Q: A tryptophan in a loop of the target, UDP-2,3-diacylglucosamine hydrolase from the Bacteroidota/Chlorobiota group, stands out at this site. What surrounds it, and how does this 80-residue minibinder meet it?

Target: MTSYRTIFLSDLHLGMRGCQAERVLDFIRHHEAQRWVLVGDVVDGWALARSWTWQQVHNDVVQKLLREVRKGSEMVYVPGNHDGAARQFVGLTFGGILVQRDWVHTTADGRKLLVLHGDEFDGVVRLAPWLSRVGARAYELSLALNTVVARVRERMGKPYWSLAAALKDRTKRALQYIDRFEEAVAMRAVEAGVDGVVCGHIHRPELRDVVTEAGATLYANCGDWVENCTALVEHHDGRLEIVRWTGAIQRDAEARGDGVRQPVAALVPRLALSTEAARLGLDAGTLGAER

Starting binder: MRDDDDIEEEAEALVDELEKLFGGQSPPFRKFRKMWIRDFLNDDDDDDDDEERLKWFLGSSPFFFGLMREVFREYERRRR

The two are predicted to dock like this:
């Protein structure tokens, strides 16, 4: 049992067929925290509204979280866009669960972090719908076309077509979209007079400083439990870390006595620009199977 | 004198009242209700007595039933 000061979970999407409910349940069973912060999209109301597929494992996750509150953990629930119906309960407390539109978290080392889901920034960083589908097709196409490019180069003795430049330009636009989201969310923390922000929504785990005109602002994205299976954790001394939960491998690493704080690990970036791209197996290279 | 059957009856009575307030009696929502009560009754990690478990169950259930009711209303709207 690994103990943290705070665990932030986002984008579980319970009720969606593709959510990794067994993995998040396994994570909750092997960790304890003084405070659990739910950063939105815990229940996928949009998926359930399309097809009512509430499974037992989805229910088990919710009940396990409630048991942590019963055992003495604090809980803050910040709704997202997929569980937006929970926003009608903002400002209320239910059996130890505080429902808030946003939340200011104070770390053990005194930093203040604005916690919000991030969906309010969609209008600022709107991504053209084709980019999510192009990302999946671009990866598959680059694998298929590497052979063609090699054959053409062999026949003519030099490259004639810059496939890499074309893919780099489209990848650059997707990365610029993500960077604009991260900057916009970080600026909200600056405007609020806090030291950083914790969010979700775009399904891209990240922990870094964003440089603004006002200086460096901490940006933390919890990721999701559809593609990445990550949580943001705060150690008892205030250090933040993103934990990827791979089940038995990660349990074994924690059991080997890695009680010394781990350095912040950069996760492999992923274009999590739509749920449809994730369902298509976009970028098989970023799934755990490639390691 | 009180046994597990009494605790189950109290939990079911509460959930029945919450269901009347938030969701009605449709088959998909009734299945959610059964899962909810089943998990309460089968809680294996329990240092508390049955009355403390029931207290926390009563305090937290209204939020999730309310949330699931609103999601279910949208589901029914789409099926019309």
């Amino acid at each position: 049992m690994t103990s943290y000061r705070t665990i932030f979970l986002s984008d579980l999407h319970l009720g969606m067929r593709g959510c990794q409910a067994e993995r998040v349940l396994d994570f909750i069973r092997h960790h304890e925290a003084q405070r659990w912060v739910l950063v939105g999209d815990v229940v996928d109301g949009w998926a359930l509204a399309r097809s009512w597929t509430w499974q037992q494992v989805h229910n088990d996750v919710v009940q396990k979280l409630l048991r942590e509150v019963r055992k003495g953990s604090e809980m803050v629930y910040v709704p997202g866009n997929h569980d937006g119906a929970a926003r009608q309960f903002v400002g209320l407390t239910f059996g130890g669960i505080l429902v808030q539109r946003d939340w200011v978290h104070t770390t053990a080392d005194g930093r203040k972090l604005l916690v919000l889901h991030g969906d309010e920034f969609d209008g600022v960083v709107r991504l053209a719908p084709w980019l999510s589908r192009v990302g999946a097709r671009a990866y598959e196409l680059s694998l298929a076309l590497n052979t063609v490019v090699a054959r053409v180069r062999e026949r003519m003795g030099k490259p004639y077509w810059s496939l890499a430049a074309a893919l780099k330009d489209r990848t650059k636009r997707a990365l610029q979209y993500i960077d604009r989201f991260e900057e916009a969310v970080a600026m909200r923390a600056v405007e609020a007079g806090v030291d950083g922000v914790v969010c979700g929504h775009i399904h891209r785990p990240e922990l870094r400083d964003v440089v603004t005109e006002a200086g460096a602002t901490l940006y933390a994205n919890c990721g999701d439990w559809v593609e990445n299976c990550t949580a943001l954790v705060e150690h008892h001394d205030g250090r933040l870390e993103i934990v990827r939960w791979t089940g038995a491998i990660q349990r074994d690493a924690e059991a080997r006595g890695d009680g010394v704080r781990q350095p912040v690990a950069a996760l492999v970036p992923r274009l999590a620009l739509s749920t449809e791209a994730a369902r298509l197996g976009l970028d098989a290279g970023t799934l755990g199977a490639e390691r | 004198m009180r046994d597990d059957d009494d605790i189950e009856e109290e939990a079911e009575a509460l959930v029945d009242e919450l269901e009347k307030l938030f969701g009605g009696q449709s088959p998909p929502f009734r299945k959610f209700r059964k899962m909810w009560i089943r998990d309460f009754l089968n809680d294996d990690d329990d240092d508390d007595d049955d009355e403390e478990r029931l207290k926390w169950f009563l305090g937290s259930s209204p939020f999730f039933f309310g949330l699931m009711r609103e999601v279910f209303r949208e589901y029914e709207r789409r099926r019309r």

A: That is the target's Trp52. Nearby lie its Trp54, a helix carrying Gln56, Asn59, Leu66, Arg67 and Arg70, and a hydrophobic patch around Phe89 and Phe94. The binder covers them with its second and third helices and the acidic loop between. All structures and binding effects here are model predictions, not experimental findings.

Q: What does p.Glu10Arg do in the binder's first helix?

A: It is predicted to improve binding and becomes the running best. Neither side chain has a lasting contact with the target, so direct contacts do not explain the gain.

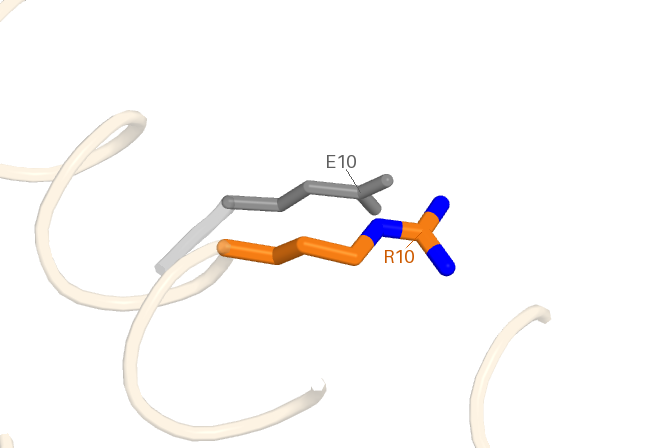
The binder's p.Glu10Arg, old side chain gray and new orange, with no target residue (blue in other close-ups) near enough to draw. These views use one predicted model apiece and draw its polar contacts as dashes; only those that persist from model to model count as bonds in the text.

Q: And p.Lys31Glu, in the second helix?

A: Predicted binding is about the same, so Lys31 stays. Both residues remain clear of the target.

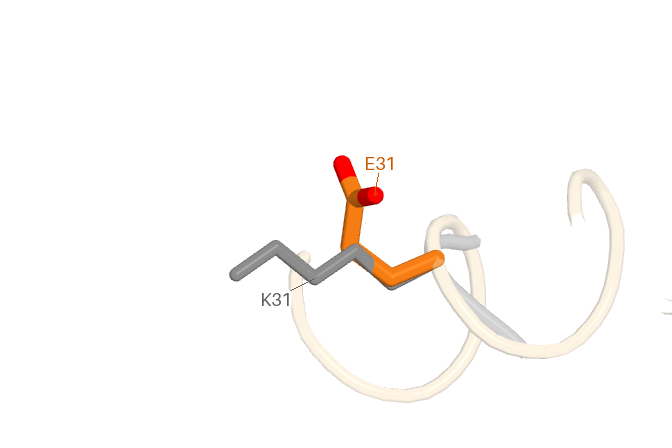
The change p.Lys31Glu, with no target residue near enough to draw.

Q: How about p.Asp46Asn in the loop, with p.Gly59Gln and p.Phe63Leu in the third helix?

A: This mutant is predicted to bind more tightly, and all three changes are kept. The binder repositions, and Leu63 fills much the same hydrophobic patch as phenylalanine, trading the target's Ala86 for Ile97. Asn46 rests against the target's Arg70 where aspartate formed a salt bridge, while Gln59 preserves a backbone hydrogen bond to the target's Gly95. No single change can be credited.

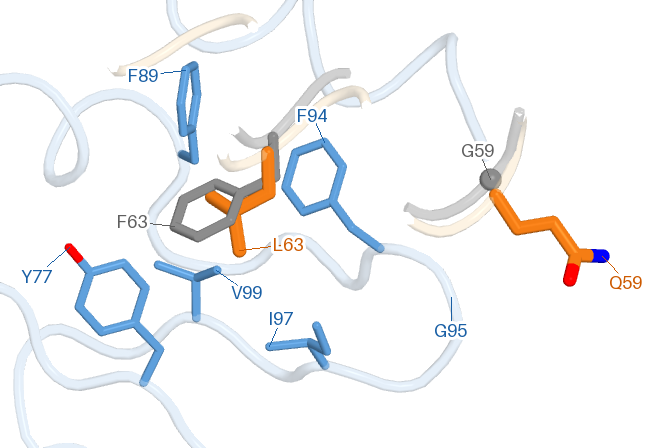
The changes p.Phe63Leu and p.Gly59Gln, old binder overlaid on the new pose, with target Tyr77, Phe89, Phe94, Gly95, Ile97 and Val99.

Q: What comes of p.Leu67Ile, one turn along?

A: Predicted binding holds level, and Leu67 remains. Leucine touches the target's Val43, Asp83, Ala85 and Ala86; isoleucine keeps Ala86 but turns toward Tyr77 and Phe89. One set of largely nonpolar contacts seems to replace another.

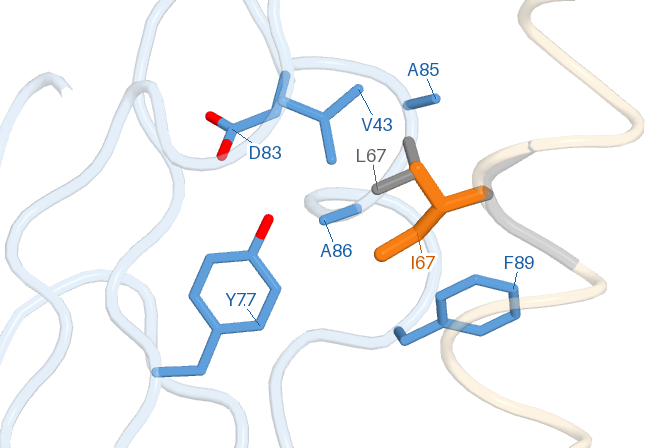
The change p.Leu67Ile beside target Val43, Tyr77, Asp83, Ala85, Ala86 and Phe89.

Q: What about p.Leu21Phe, p.Met35Leu and p.Phe72Gln?

A: The mutant is neither a better nor a poorer predicted binder and is set aside. Position 21, in the first helix, stays off the target. Leu35, in the second, keeps methionine's contacts apart from the target's Gln55. Gln72, in the third, still lies against the target's Trp52, so a ring may be unnecessary there.

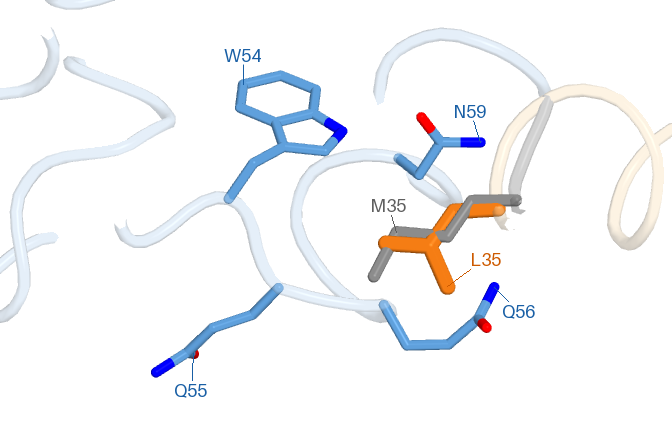
The change p.Met35Leu with target Trp54, Gln55, Gln56 and Asn59.

Q: And p.Arg38Met, p.Trp56Gln and p.Tyr75Phe?

A: Predicted binding is weaker, so none is kept. The binder's Trp56 spans the target's Leu66, Val69, Arg70 and Gly95. Glutamine hydrogen-bonds to the Leu66 backbone and touches Arg70 but loses the rest, and the pose moves. Met38 gives up only a glancing contact, and Phe75 keeps tyrosine's partners. Losing the broad indole ring is the likeliest cause, though it is not isolated.

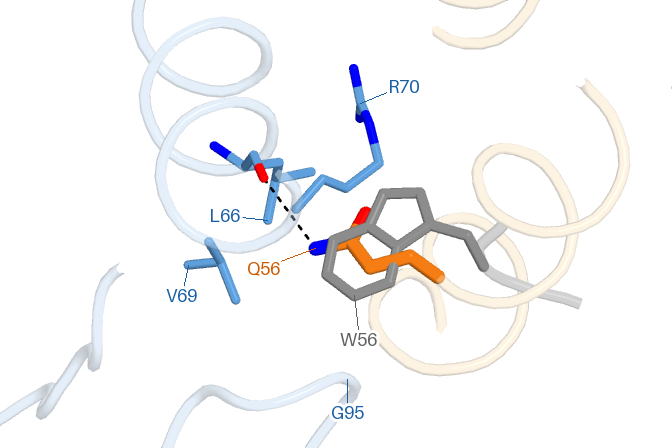
The change p.Trp56Gln with target Leu66, Val69, Arg70 and Gly95.

Q: How do p.Leu67Phe and p.Phe72Met fare?

A: They leave predicted binding essentially unchanged and are dropped. Phe67 meets the same target residues as leucine, and Met72 stays on the target's Trp52. Both positions appear to accept varied hydrophobic shapes.

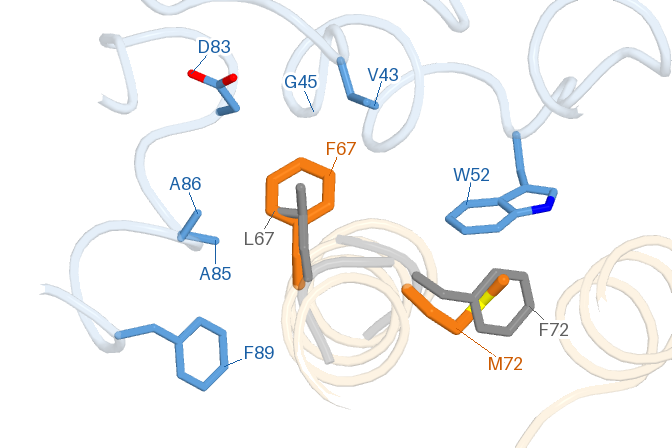
The changes p.Leu67Phe and p.Phe72Met near target Val43, Trp52, Ala85, Ala86 and Phe89.

Q: What happens with p.Arg38Glu, p.Glu70Phe and p.Phe72Ile?

A: By the model, binding is about as likely as before, and the running best stands. The binder's Phe70 settles on the target's Ala85, which glutamate only grazes. Ile72 keeps contact with the target's Trp52, and position 38 just brushes the target's Gln56 with either charge.

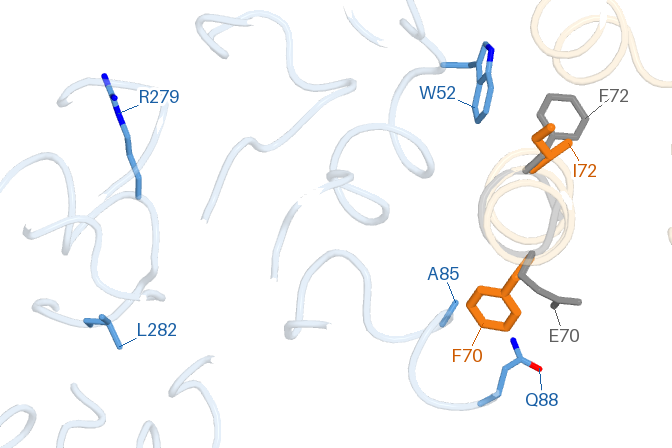
The changes p.Glu70Phe and p.Phe72Ile near target Trp52, Ala85 and Gln88.

Q: And p.Met35Ser, p.Asp45Glu and p.Gln59Asn?

A: Predicted binding hardly moves, so these are not adopted. Ser35 loses most of methionine's packing along the target's Trp54 to Asn59. In the loop, the longer Glu45 adds a salt bridge to the target's Arg67, while the binder's Asn59 retains the backbone bond to the target's Gly95. Loss and gain may cancel.

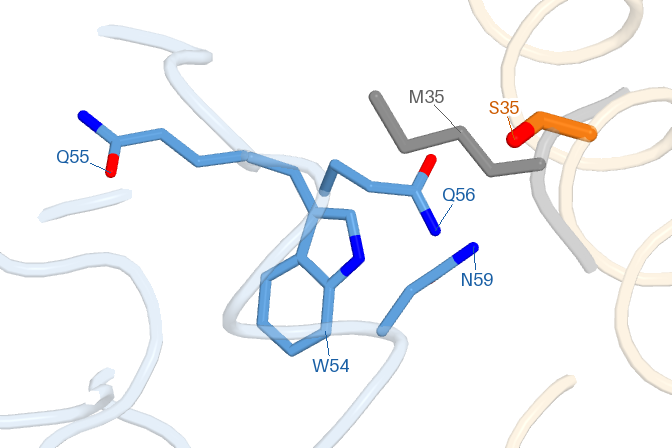
The change p.Met35Ser with target Trp54, Gln55, Gln56 and Asn59.

Q: What of p.Leu21Ile, p.Phe72Trp and p.Arg73Phe?

A: The mutant is predicted to bind about equally well and is left behind. In a shifted pose, Ile21 reaches the target's Leu273, Trp72 lies on the target's Trp52 as phenylalanine does, and position 73 stays out of contact. The larger ring finds no new partner.

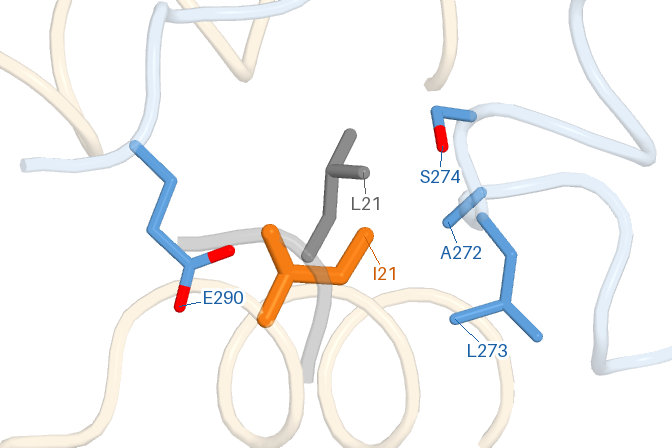
The change p.Leu21Ile, old binder overlaid on the new pose, near target Ala272, Leu273, Ser274 and Glu290.

Q: How about p.Pro62Thr and p.Phe64Met in the third helix?

A: The pair makes a better predicted binder and becomes the running best. Thr62 touches the target's Phe94, as proline does. Met64 keeps the target's Trp54 and Val62 but leaves Val43. The binder resettles, bringing its Pro28 and Phe32 onto the target's Trp52. Restoring a backbone NH at 62, or adding flexibility at 64, may help the helix seat itself.

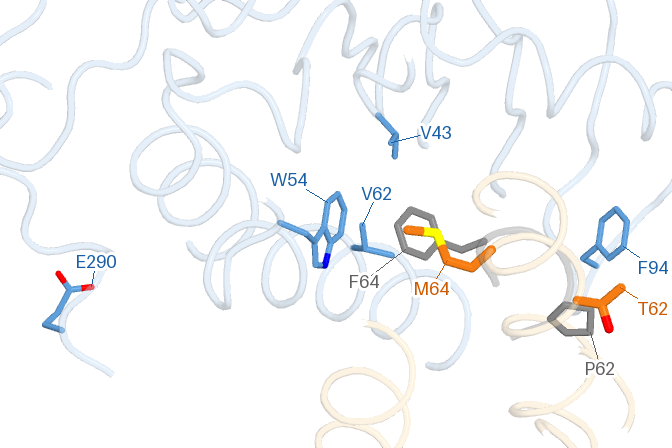
The changes p.Phe64Met and p.Pro62Thr near target Val43, Trp54, Val62 and Phe94.

Q: What follows from p.Phe32Met, p.Val71Ala and p.Arg79His?

A: Predicted binding is stronger, and all three carry forward. Met32 lies against both target tryptophans, like phenylalanine. Ala71 keeps the target's Gly45 while giving up Leu48 and Trp52, which the binder's Phe29 now touches. Near the binder's end, His79 rests on the target's Arg50 and hydrogen-bonds to its backbone, where arginine barely reaches. That bond and reduced charge repulsion could contribute, but the changes are not separated.

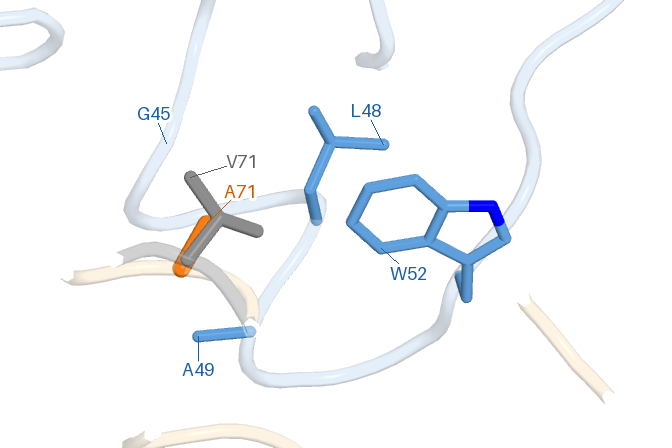
The change p.Val71Ala with target Gly45, Leu48, Ala49 and Trp52.

Q: What about p.Gln59Gly and p.His79Arg, both starting residues?

A: Together they are predicted to impair binding, so the running best stays. Glutamine lies on the target's Phe94 and Gly95 and hydrogen-bonds to the Gly95 backbone; glycine only skims them. Arg79 loses the bond to the target's Arg50. At least one of the binder's Gln59 and His79 appears to matter.

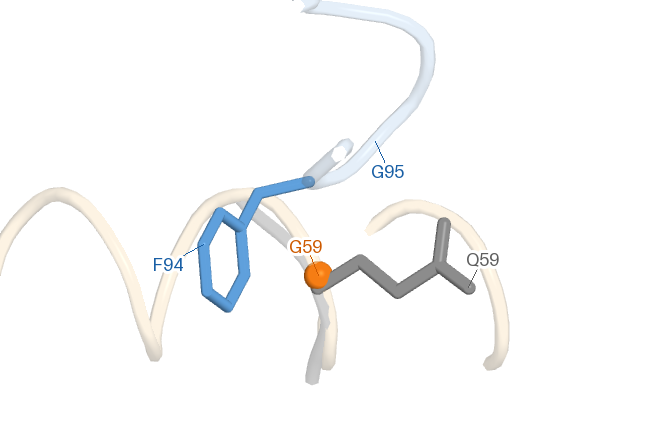
The change p.Gln59Gly with target Phe94 and Gly95.

Q: And p.Glu70Ser, p.Ala71Leu and p.His79Asp?

A: This mutant is far less likely to bind, by the model, and is rejected. Ser70 swaps the target's Ala85 for a hydrogen bond to Gln88, and Asp79 loses the target's Arg50 despite its opposite charge. Leu71 reaches the target's Trp52, while the pose shifts and the binder's Phe29 and Met32 leave that ring. Crowding by leucine is a possible explanation.

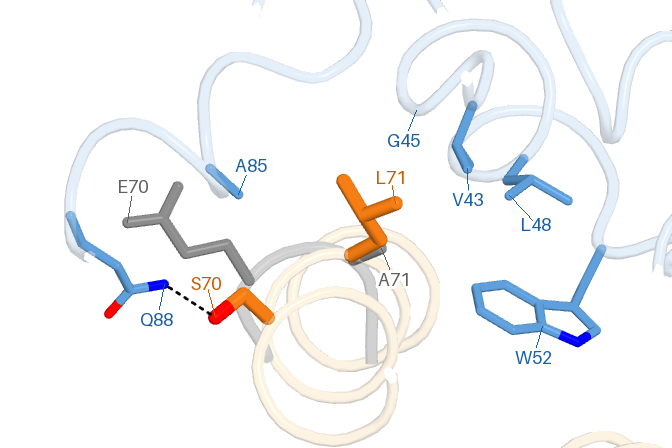
The changes p.Ala71Leu and p.Glu70Ser, old binder overlaid on the new pose, near target Gly45, Leu48, Trp52, Ala85 and Gln88.

Q: How do p.Met35Tyr, p.Arg38Pro and p.Asp45Arg turn out?

A: Predicted binding is much weaker, and none is retained. Tyr35 keeps methionine's partners, but Pro38 loses arginine's hydrogen bond to the target's Gln56, and Arg45 forfeits the salt bridge to the target's Arg67. Since methionine and glutamate at 38 are not isolated either, that bond's worth is unclear. Proline may distort the second helix, and a positive loop residue probably suits this basic surface poorly.

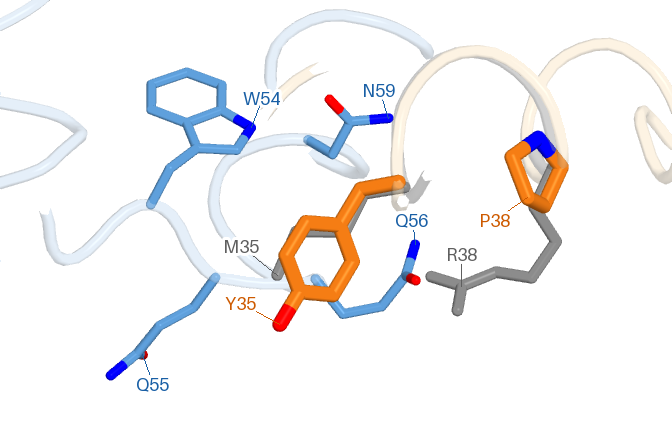
The changes p.Met35Tyr and p.Arg38Pro, old binder overlaid on the new pose, with target Trp54, Gln55, Gln56 and Asn59.

Q: What about p.Met32Phe, p.Gln59Asn and p.Arg69Met?

A: They make no clear difference to predicted binding and are not kept. Phe32 touches both target tryptophans, the binder's Asn59 reproduces glutamine's contacts, and position 69 only grazes the target's Gln88 either way. This hints that methionine at 32 is not essential.

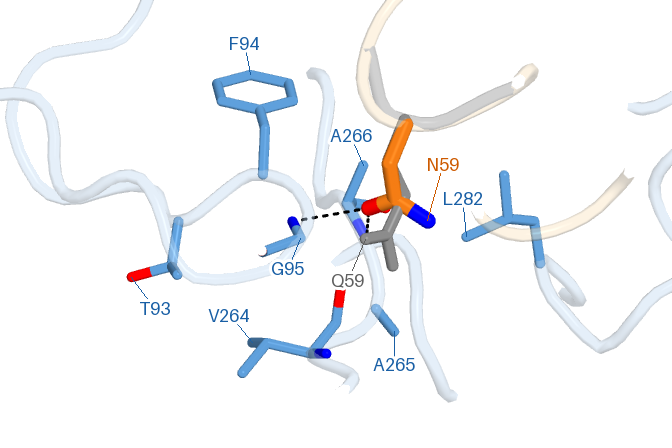
The change p.Gln59Asn, old binder overlaid on the new pose, near target Thr93, Phe94 and Gly95.

Q: And p.Phe29Leu, p.Met35Leu and p.Asp39Glu, all in the second helix?

A: The mutant is predicted to bind far more weakly and is discarded. Leu29 stays on the target's Trp52, but Leu35 loses the target's Trp54 and Gln55 as the pose moves. Glu39 gains a salt bridge to the target's Arg67 yet loses aspartate's hydrogen bonds to the target's Gln56 and Asn59. Because Leu35 is tolerated in an earlier mutant, the longer acid is a leading suspect, though unproven.

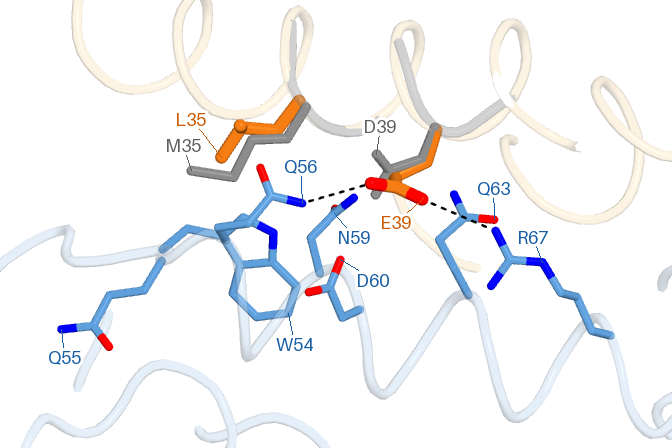
The changes p.Asp39Glu and p.Met35Leu, old binder overlaid on the new pose, near target Trp54, Gln56, Asn59, Asp60, Gln63 and Arg67.

Q: Which design is best overall?

A: The one carrying p.Glu10Arg, p.Phe32Met, p.Asp46Asn, p.Gly59Gln, p.Pro62Thr, p.Phe63Leu, p.Phe64Met, p.Val71Ala and p.Arg79His. It is a far better predicted binder than the start, with a confidently modelled interface.

Final binder: MRDDDDIEERAEALVDELEKLFGGQSPPFRKMRKMWIRDFLNDDDNDDDDEERLKWFLQSSTLMFGLMREAFREYERRHR

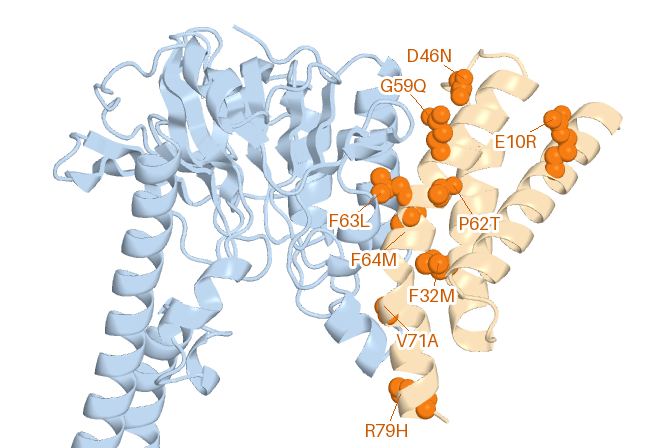
The final complex, target pale blue and binder pale orange, with side chains that differ from the start as orange spheres.

Q: What does this target want from a binder?

A: The predictions favor hydrophobic side chains around the target's Trp52 and Trp54, supplied by binder positions 29, 32, 35, 64, 68, 72 and 75, with a small residue at 71. They also favor the binder's Trp56 across the target's Leu66 to Arg70, and nonpolar residues at 63 and 67 beside the target's Phe89 and Ala86. Positions 67 and 72 accept considerable variety.

Among the binder's polar residues, they favor Asp39 for the target's Gln56 and Asn59, an amide at 59 for the Gly95 backbone, His79 for the Arg50 backbone, and loop acids at 43 and 45 facing Arg70 and Arg67.

They argue against glutamine at 56, glycine at 59, proline at 38, glutamate at 39, arginine at 45, leucine at 71 and replacing His79. Each of those warnings comes from combined changes, so the individual blame remains an inference.